# Fitting an antibody to the helix and strands of NapD

How can an antibody cover a surface where oily side chains lie beside charged ones? Burying hydrocarbon is generally favorable, but a polar group that loses its water needs a new partner. That was the problem posed by a site spanning a helix and neighboring strands on the chaperone NapD from Sutterellaceae. All the structures and binding effects here were inferred by computation, and none was measured.

The target was: MAYYSGLVVTCAPGAMDAVLAALKSSKTAEVHQTDPATGRIVVVIEDDSVHGEADKFQRLRTMEGVADVSLIVHRSDEESA

The starting antibody Fv was: VH: QVQLQESGPGLVKPSETLSLTCTVSGFSISSHDWHWVRQAPGKGLEWLGVILINGKTYYNTPFTSRLTISVDTSKNQFSLKLSSVTAADTAVYYCARILFFSFDHWGQGTLVTVSS VL: EIVLTQSPDFQSVTPKEKVTITCRASQSSGTNLHWYQQKPDQSPKLLISHASTLVSGIPSRFSGSGSGTDFTLTINSLEAEDAATYYCQQNSSRSATFGQGTKLEIK

Folding the sequences together gives this model.
């Protein structure tokens, strides 16, 4: 079973380019959308368990230049079937 | 295995400061958000506040002037101080961890009585 | 501020019955709503995370559903050990709120 979370990564002022580069080089999350005006990046994390998602979420929250990470939606494969 | 244990005085006089410590074992305190929740006798759960990974604190509105949450990373502990207590602050106090927006670990709770 | 309102406040129940508890949020919380069981003199225990995800080790008779503002916890075929108080909870990274609780007692 896979779990998916849509998240908003809010960057510290001036940090968006560095954060975006770090996200693209990492396999922690997939970048889906950016908003340069607000310094926000929409990402998706996926894992086979909620614990694994939690680990990826923590990696994002501790990333240099990241001010906040908030949840948009949480889903599992069973909900989409 | 993450374990949380509250410690502190069980009796506090009115107008004084209630002070509690939560000792975290099995995990580094700097890697998660840490919360305080209380429950007055016979009542529901009341969230007090949080200290985030980045050290920022957020407090429930009624407590913003009286509550301080802090971390001591060298002892793997976080603390609660609630000033100017009254009998209304009598409750069981829980420390708790959020894992991905839900409270997955709780301390056993410690009763604090505010009495003259 | 989001207010969570549970229904009912109290219910007297018979073993093997299906029990339904509701939680209504004053504003949309998406799927960010969680359910806890608390027995007398014990800490709360997480049952359901993110509206419908059953926590590992929790019996399959427990299930959750809903999104947005209306959420339901279901106990399908109640057992005597399920007598407890149940809370819904939501949070952001900066705050958390609990429902007022629903107490289940065995008839």
């Amino acid at each position: 079973m896979a779990y998916y979370s849509g998240l908003v990564v809010t960057c510290a002022p001036g940090a968006m380019d560095a954060v975006l580069a770090a996200l693209k080089s990492s396999k922690t999350a997939e970048v889906h959308q950016t908003d340069p005006a607000t310094g926000r990046i929409v990402v998706v994390i996926e894992d086979d368990s909620v614990h694994g998602e939690a680990d990826k979420f923590q990696r994002l929250r501790t990333m240099e230049g990241v001010a906040d990470v908030s949840l948009i939606v949480h889903r599992s494969d069973e909900e989409s079937a | 295995q993450v374990q949380l244990q509250e410690s502190g005085p069980g009796l506090v006089k009115p107008s004084e400061t209630l002070s509690l410590t939560c000792t975290v074992s099995g995990f580094s305190i700097s890697s998660h958000d840490w919360h305080w929740v209380r429950q007055a006798p016979g009542k529901g759960l009341e969230w007090l506040g949080v200290i985030l990974i980045n050290g920022k604190t957020y407090y429930n509105t009624p407590f913003t002037s009286r509550l301080t949450i802090s971390v001591d990373t060298s002892k793997n502990q976080f603390s609660l101080k609630l000033s100017s207590v009254t009998a209304a602050d009598t409750a069981v106090y829980y420390c708790a961890r959020i894992l991905f927006f839900s409270f997955d670990h709780w301390g056993q709770g410690t009763l604090v009585t505010v009495s003259s | 501020e989001i207010v969570l309102t549970q229904s009912p406040d109290f219910q007297s129940v018979t073993p093997k019955e299906k029990v339904t508890i509701t939680c209504r949020a004053s504003q949309s919380s998406g799927t960010n709503l969680h359910w806890y069981q608390q027995k007398p003199d014990q800490s709360p225990k997480l049952l359901i995370s993110h509206a419908s995800t059953l926590v590992s080790g929790i019996p399959s008779r427990f299930s959750g559903s809903g999104s947005g503002t209306d959420f339901t916890l279901t106990i399908n075929s109640l057992e005597a050990e399920d007598a407890a108080t149940y809370y819904c909870q939501q949070n952001s990274s900066r705050s958390a709120t609990f429902g007022q609780g629903t107490k289940l007692e065995i008839k």

We will mark heavy-chain residues H: and light-chain residues L:, leave target residues unprefixed, and number each chain sequentially.

At the start, H:L99, H:F100 and H:F101 of CDR-H3 lay against a largely nonpolar patch that included A54, F57 and L71. H:D33 formed a salt bridge with R61 on the helix, while the light chain ran along the strand from D68 to H74. Each mutant was made from, and compared with, the best so far, which we will call the working design.

## 1. H:F101Y

H:F101Y was predicted to diminish binding greatly. The phenylalanine had rested on F57 and L71, and with tyrosine the antibody could not be placed reliably. Those nonpolar neighbors probably offered the added hydroxyl neither room nor a partner.

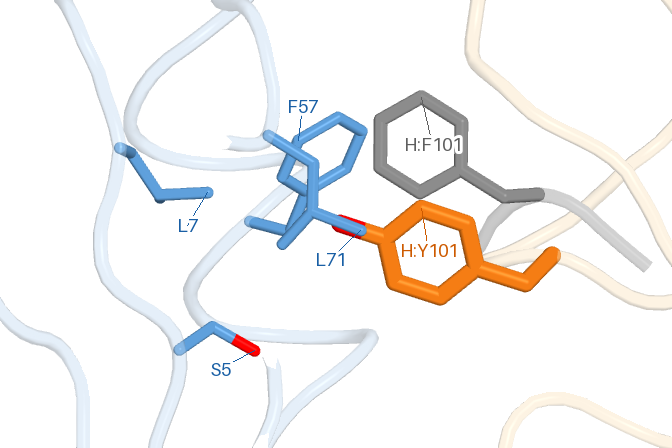
H:F101Y beside S5, L7, F57 and L71, with the old side chain gray, the new one orange and target residues blue. In every panel, a dashed line is a polar contact in that particular model; the description keeps to bonds found in a majority of the models.

## 2. H:S31F

With H:S31F in CDR-H1, predicted binding was essentially unchanged. A backbone hydrogen bond to Q58 gave way to a glancing contact, so the ring apparently found little to cover. Serine stayed.

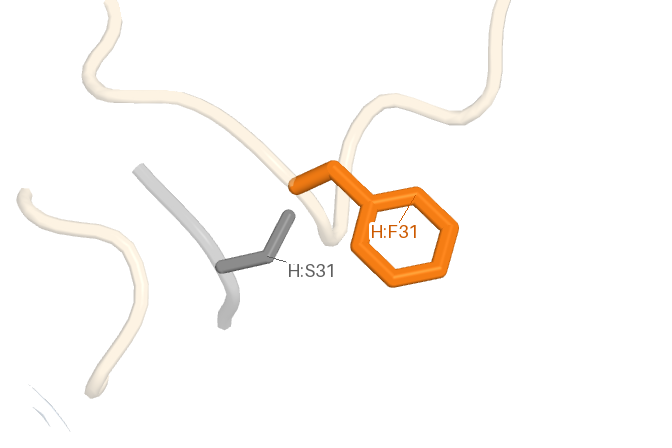
H:S31F, with no target residue near enough to draw.

## 3. H:N54H

The CDR-H2 mutant H:N54H was expected to bind about as well as the working design. Asparagine had only grazed A67, whereas histidine hydrogen-bonded to the backbone of R61 and V66. Such bonds may merely replace those made with water, and the mutation was not kept.

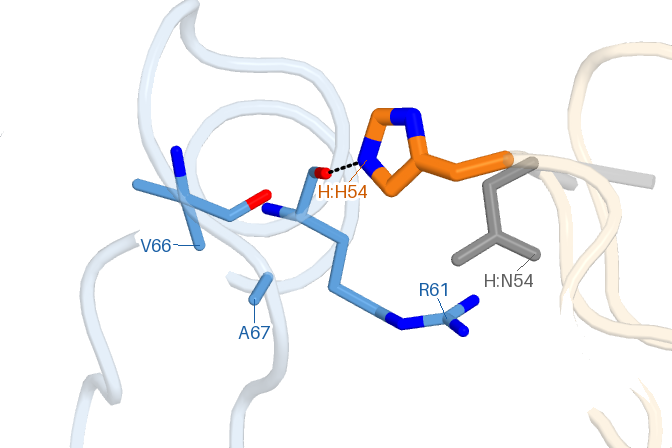
H:N54H with R61, V66 and A67.

## 4. H:L99F and L:T31K

Pairing H:L99F with L:T31K was expected to make a far weaker binder. The leucine had touched A54, and the CDR-L1 threonine had hydrogen-bonded to the backbone of H74. No dependable complex emerged, and either larger side chain could have crowded its site.

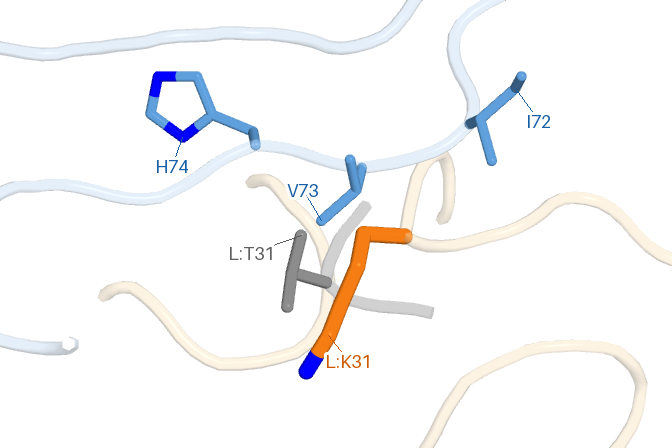
L:T31K with I72, V73 and H74.

## 5. H:F101I

Predicted binding fell steeply with H:F101I. The modelled complex became uncertain once the ring against F57 and L71 was gone. Isoleucine is hydrophobic too, so this result and the tyrosine together suggested a need for a flat, wholly nonpolar ring.

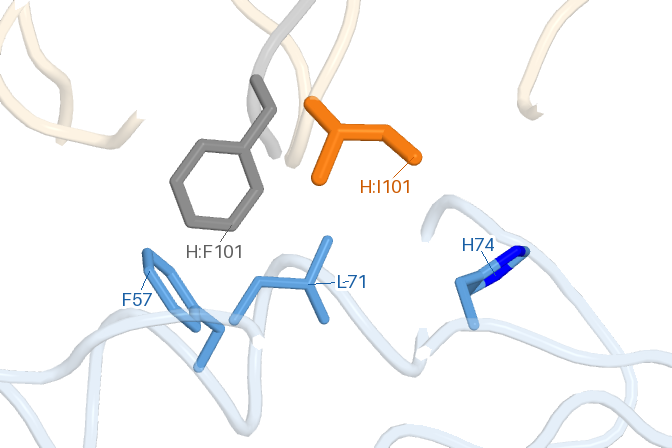
H:F101I with F57, L71 and H74.

## 6. H:F101L and L:T53I

Together, H:F101L and L:T53I were predicted to diminish binding sharply. The same ring was removed, along with a CDR-L2 threonine that had leaned on Y3, and no convincing arrangement remained. That fitted a preference for phenylalanine, although the second mutation could have contributed.

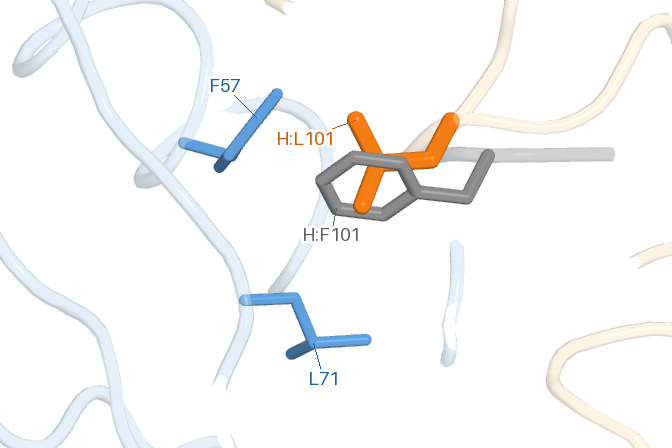
H:F101L with F57 and L71.

## 7. L:S29L and L:H50Y

The mutant carrying L:S29L and L:H50Y was expected to be a stronger binder, and it became the working design. In CDR-L2, histidine had contacted H74 alone, while the larger tyrosine spanned L71 and H74. In CDR-L1, leucine brushed L71 and I72, where serine had made no lasting contact.

Elsewhere, L:T31 gained a backbone-to-backbone hydrogen bond with I72, H:I53 met Q58 and H:L99 reached V50, while H:S31 lost its bond to Q58. Fuller coverage of the strand was a plausible explanation, but neither mutation was tested alone.

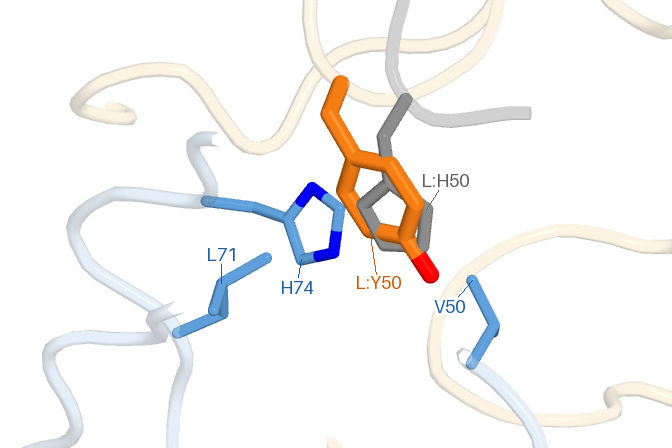
L:H50Y with V50, L71 and H74.

## 8. L:L29T and L:T31F

A much weaker binder was expected from L:L29T with L:T31F. The leucine had only skimmed the strand, but L:T31 had sat against V73 and bonded to the backbone of I72 and H74. A bulky ring might have disrupted that close approach, though no trustworthy structure was available to show it.

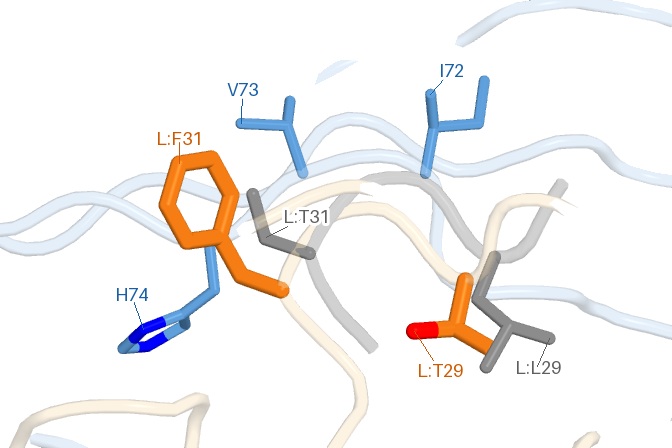
L:T31F and L:L29T with I72, V73 and H74.

## 9. H:L52Y and L:T31F

Combining H:L52Y with L:T31F was predicted to diminish binding severely. The CDR-H2 leucine had lain against R61, and the mutant's contacts could not be assigned. The recurrence of L:T31F cast suspicion on it without clearing the tyrosine.

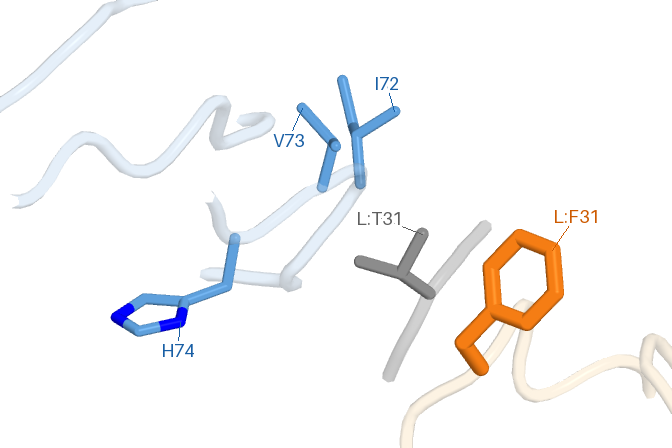
L:T31F with I72, V73 and H74.

## 10. H:L99T and L:S93I

With H:L99T and L:S93I, the antibody was expected to be a far weaker binder. The leucine had covered V50, H51 and A54, while the CDR-L3 serine had touched R61 and hydrogen-bonded to D68. The new geometry was uncertain, but threonine offered less nonpolar surface and isoleucine had no hydroxyl, so either could have been costly.

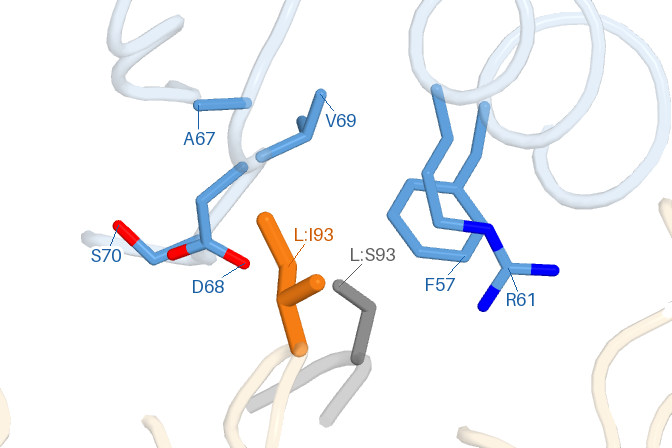
L:S93I laid onto the earlier design's pose, among residues including F57, R61 and D68.

## 11. H:L52I

H:L52I alone was predicted to boost binding and was carried forward. Both isomers rested against R61, so the contacts did not explain the gain. Branching nearer the backbone may have improved the fit or steadied CDR-H2.

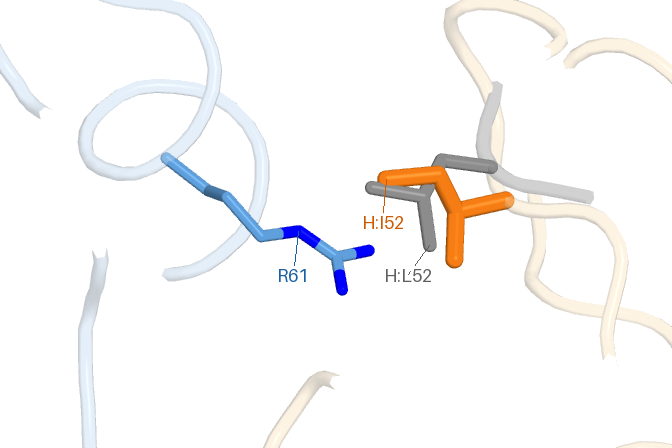
H:L52I beside R61.

## 12. L:N91Y and L:R94S

Two CDR-L3 mutations, L:N91Y and L:R94S, were predicted to boost binding, and both entered the working design. Asparagine had lacked a stable target contact, while arginine had made a salt bridge with D68 and a hydrogen bond to the backbone of A67. Their replacements merely grazed R61, leaving the gain unexplained by contacts. Removing a positive charge near R61 might have helped, but the two effects could not be separated.

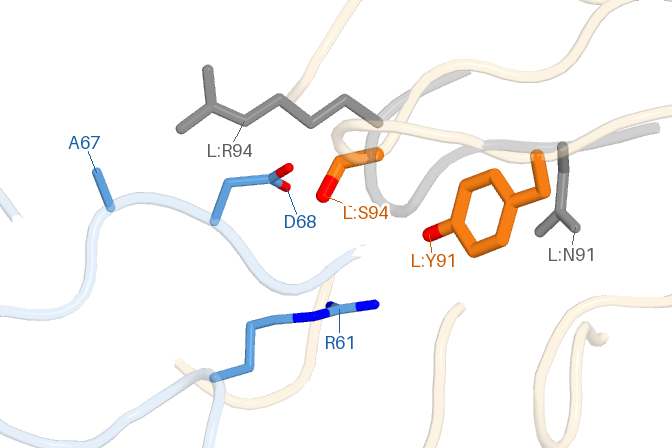
L:R94S and L:N91Y with R61, A67 and D68.

## 13. H:S31L and L:Y50S

H:S31L with L:Y50S was expected to give a weaker binder. Neither H:S31 nor its replacement engaged the target steadily. L:S50 touched and hydrogen-bonded to H74 but no longer reached L71, while H:F101 picked up S70. The lost cover over L71 seemed the likelier cause, though it was not isolated.

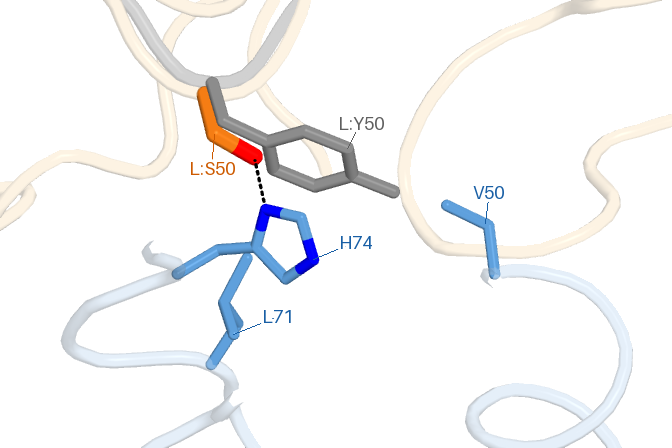
L:Y50S with V50, L71 and H74.

## 14. L:Y50D and L:S94F

Binding was predicted to diminish greatly with L:Y50D and L:S94F. The tyrosine had covered L71 and H74, and the serine had just reached R61. Without a credible complex, we could only suspect a charge stranded beside L71, excess bulk near R61, or both.

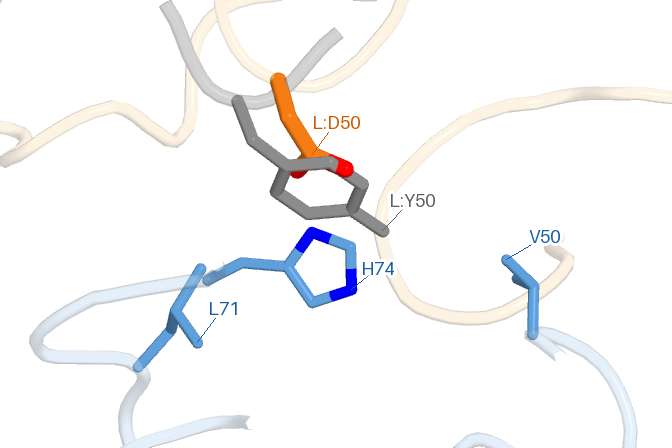
L:Y50D with V50, L71 and H74.

## 15. H:I52A and H:L99Y

The mutant with H:I52A and H:L99Y was expected to be a much weaker binder. Alanine scarcely reached R61, and tyrosine kept the A54 contact but exchanged packing against target H51 for a hydrogen bond.

The surroundings shifted too. Q58 lost its contacts with H:D33 and H:I53, and H:F100 lost S5. Meanwhile H:S31 regained its bond to Q58, H:I53 met R61 and L:Y50 reached V50. The new contacts apparently could not make up for the disturbed ones, and neither mutation could be blamed alone.

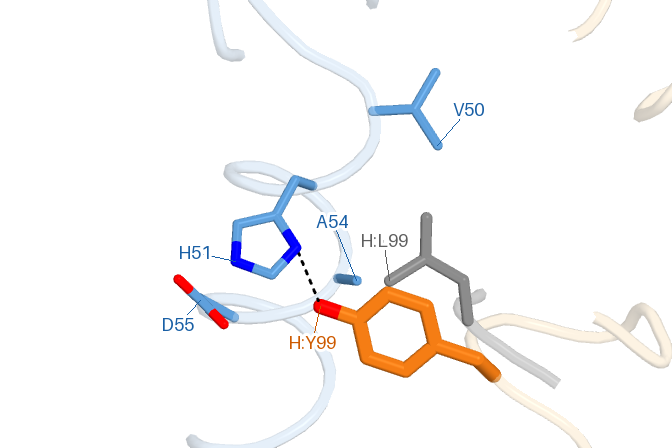
H:L99Y with target residues V50, H51, A54 and D55.

## 16. H:F100I and L:S93R

H:F100I with L:S93R was predicted to diminish binding drastically. The phenylalanine had nestled among S5, I45, V50, E53, A54, F57 and H74, and the serine had bonded to D68. The mutant had no reliable placement. Isoleucine may have underfilled the pocket, or arginine may have been too long despite its complementary charge.

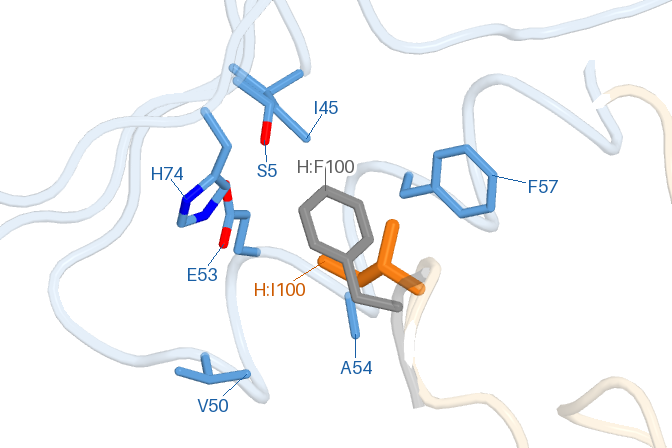
H:F100I among S5, I45, V50, E53, A54, F57 and H74.

## What the predictions favored

The best design overall was mutant 12, which carried H:L52I, L:S29L, L:H50Y, L:N91Y and L:R94S. It was expected to be a far stronger binder than the start, and its interface was modelled with confidence.

Its sequence was: VH: QVQLQESGPGLVKPSETLSLTCTVSGFSISSHDWHWVRQAPGKGLEWLGVIIINGKTYYNTPFTSRLTISVDTSKNQFSLKLSSVTAADTAVYYCARILFFSFDHWGQGTLVTVSS VL: EIVLTQSPDFQSVTPKEKVTITCRASQSLGTNLHWYQQKPDQSPKLLISYASTLVSGIPSRFSGSGSGTDFTLTINSLEAEDAATYYCQQYSSSSATFGQGTKLEIK

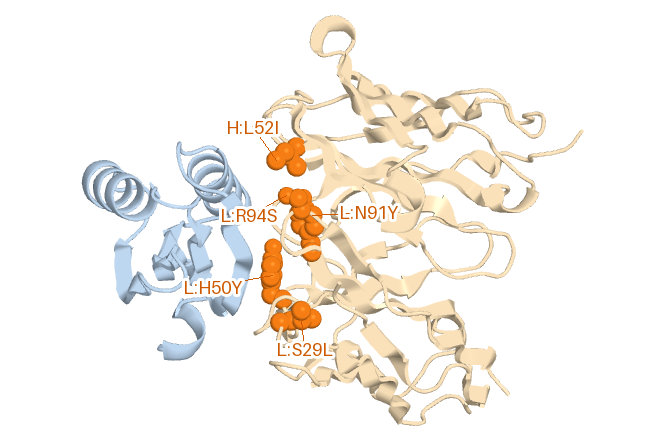
The whole final complex, with the target pale blue, the binder pale orange and side chains that differ from the start as orange spheres.

So what did NapD ask of a binder? The predictions favored a nonpolar center, with H:F100 between helix and strands, H:F101 against F57 and L71, and H:L99 on the helix. Beside it they favored branched hydrocarbons, H:I52 on R61 and H:I53 on Q58, and the aromatic L:Y50 across L71 and H74, with L:N32 also touching L71. Compact polar residues supplied the hydrogen bonds: H:D33 to Q58 and the charged R61, L:T31 to the strand backbone, and L:S93 to D68.

The predictions argued most directly against adding a hydroxyl to H:F101 or removing its ring. Paired mutations also cautioned, less conclusively, against enlarging L:T31 or L:S93, shrinking L:Y50, H:I52 or H:F100, and making H:L99 aromatic or polar. Overall, they favored close shape matching over simply adding hydrogen bonds or preserving every salt bridge.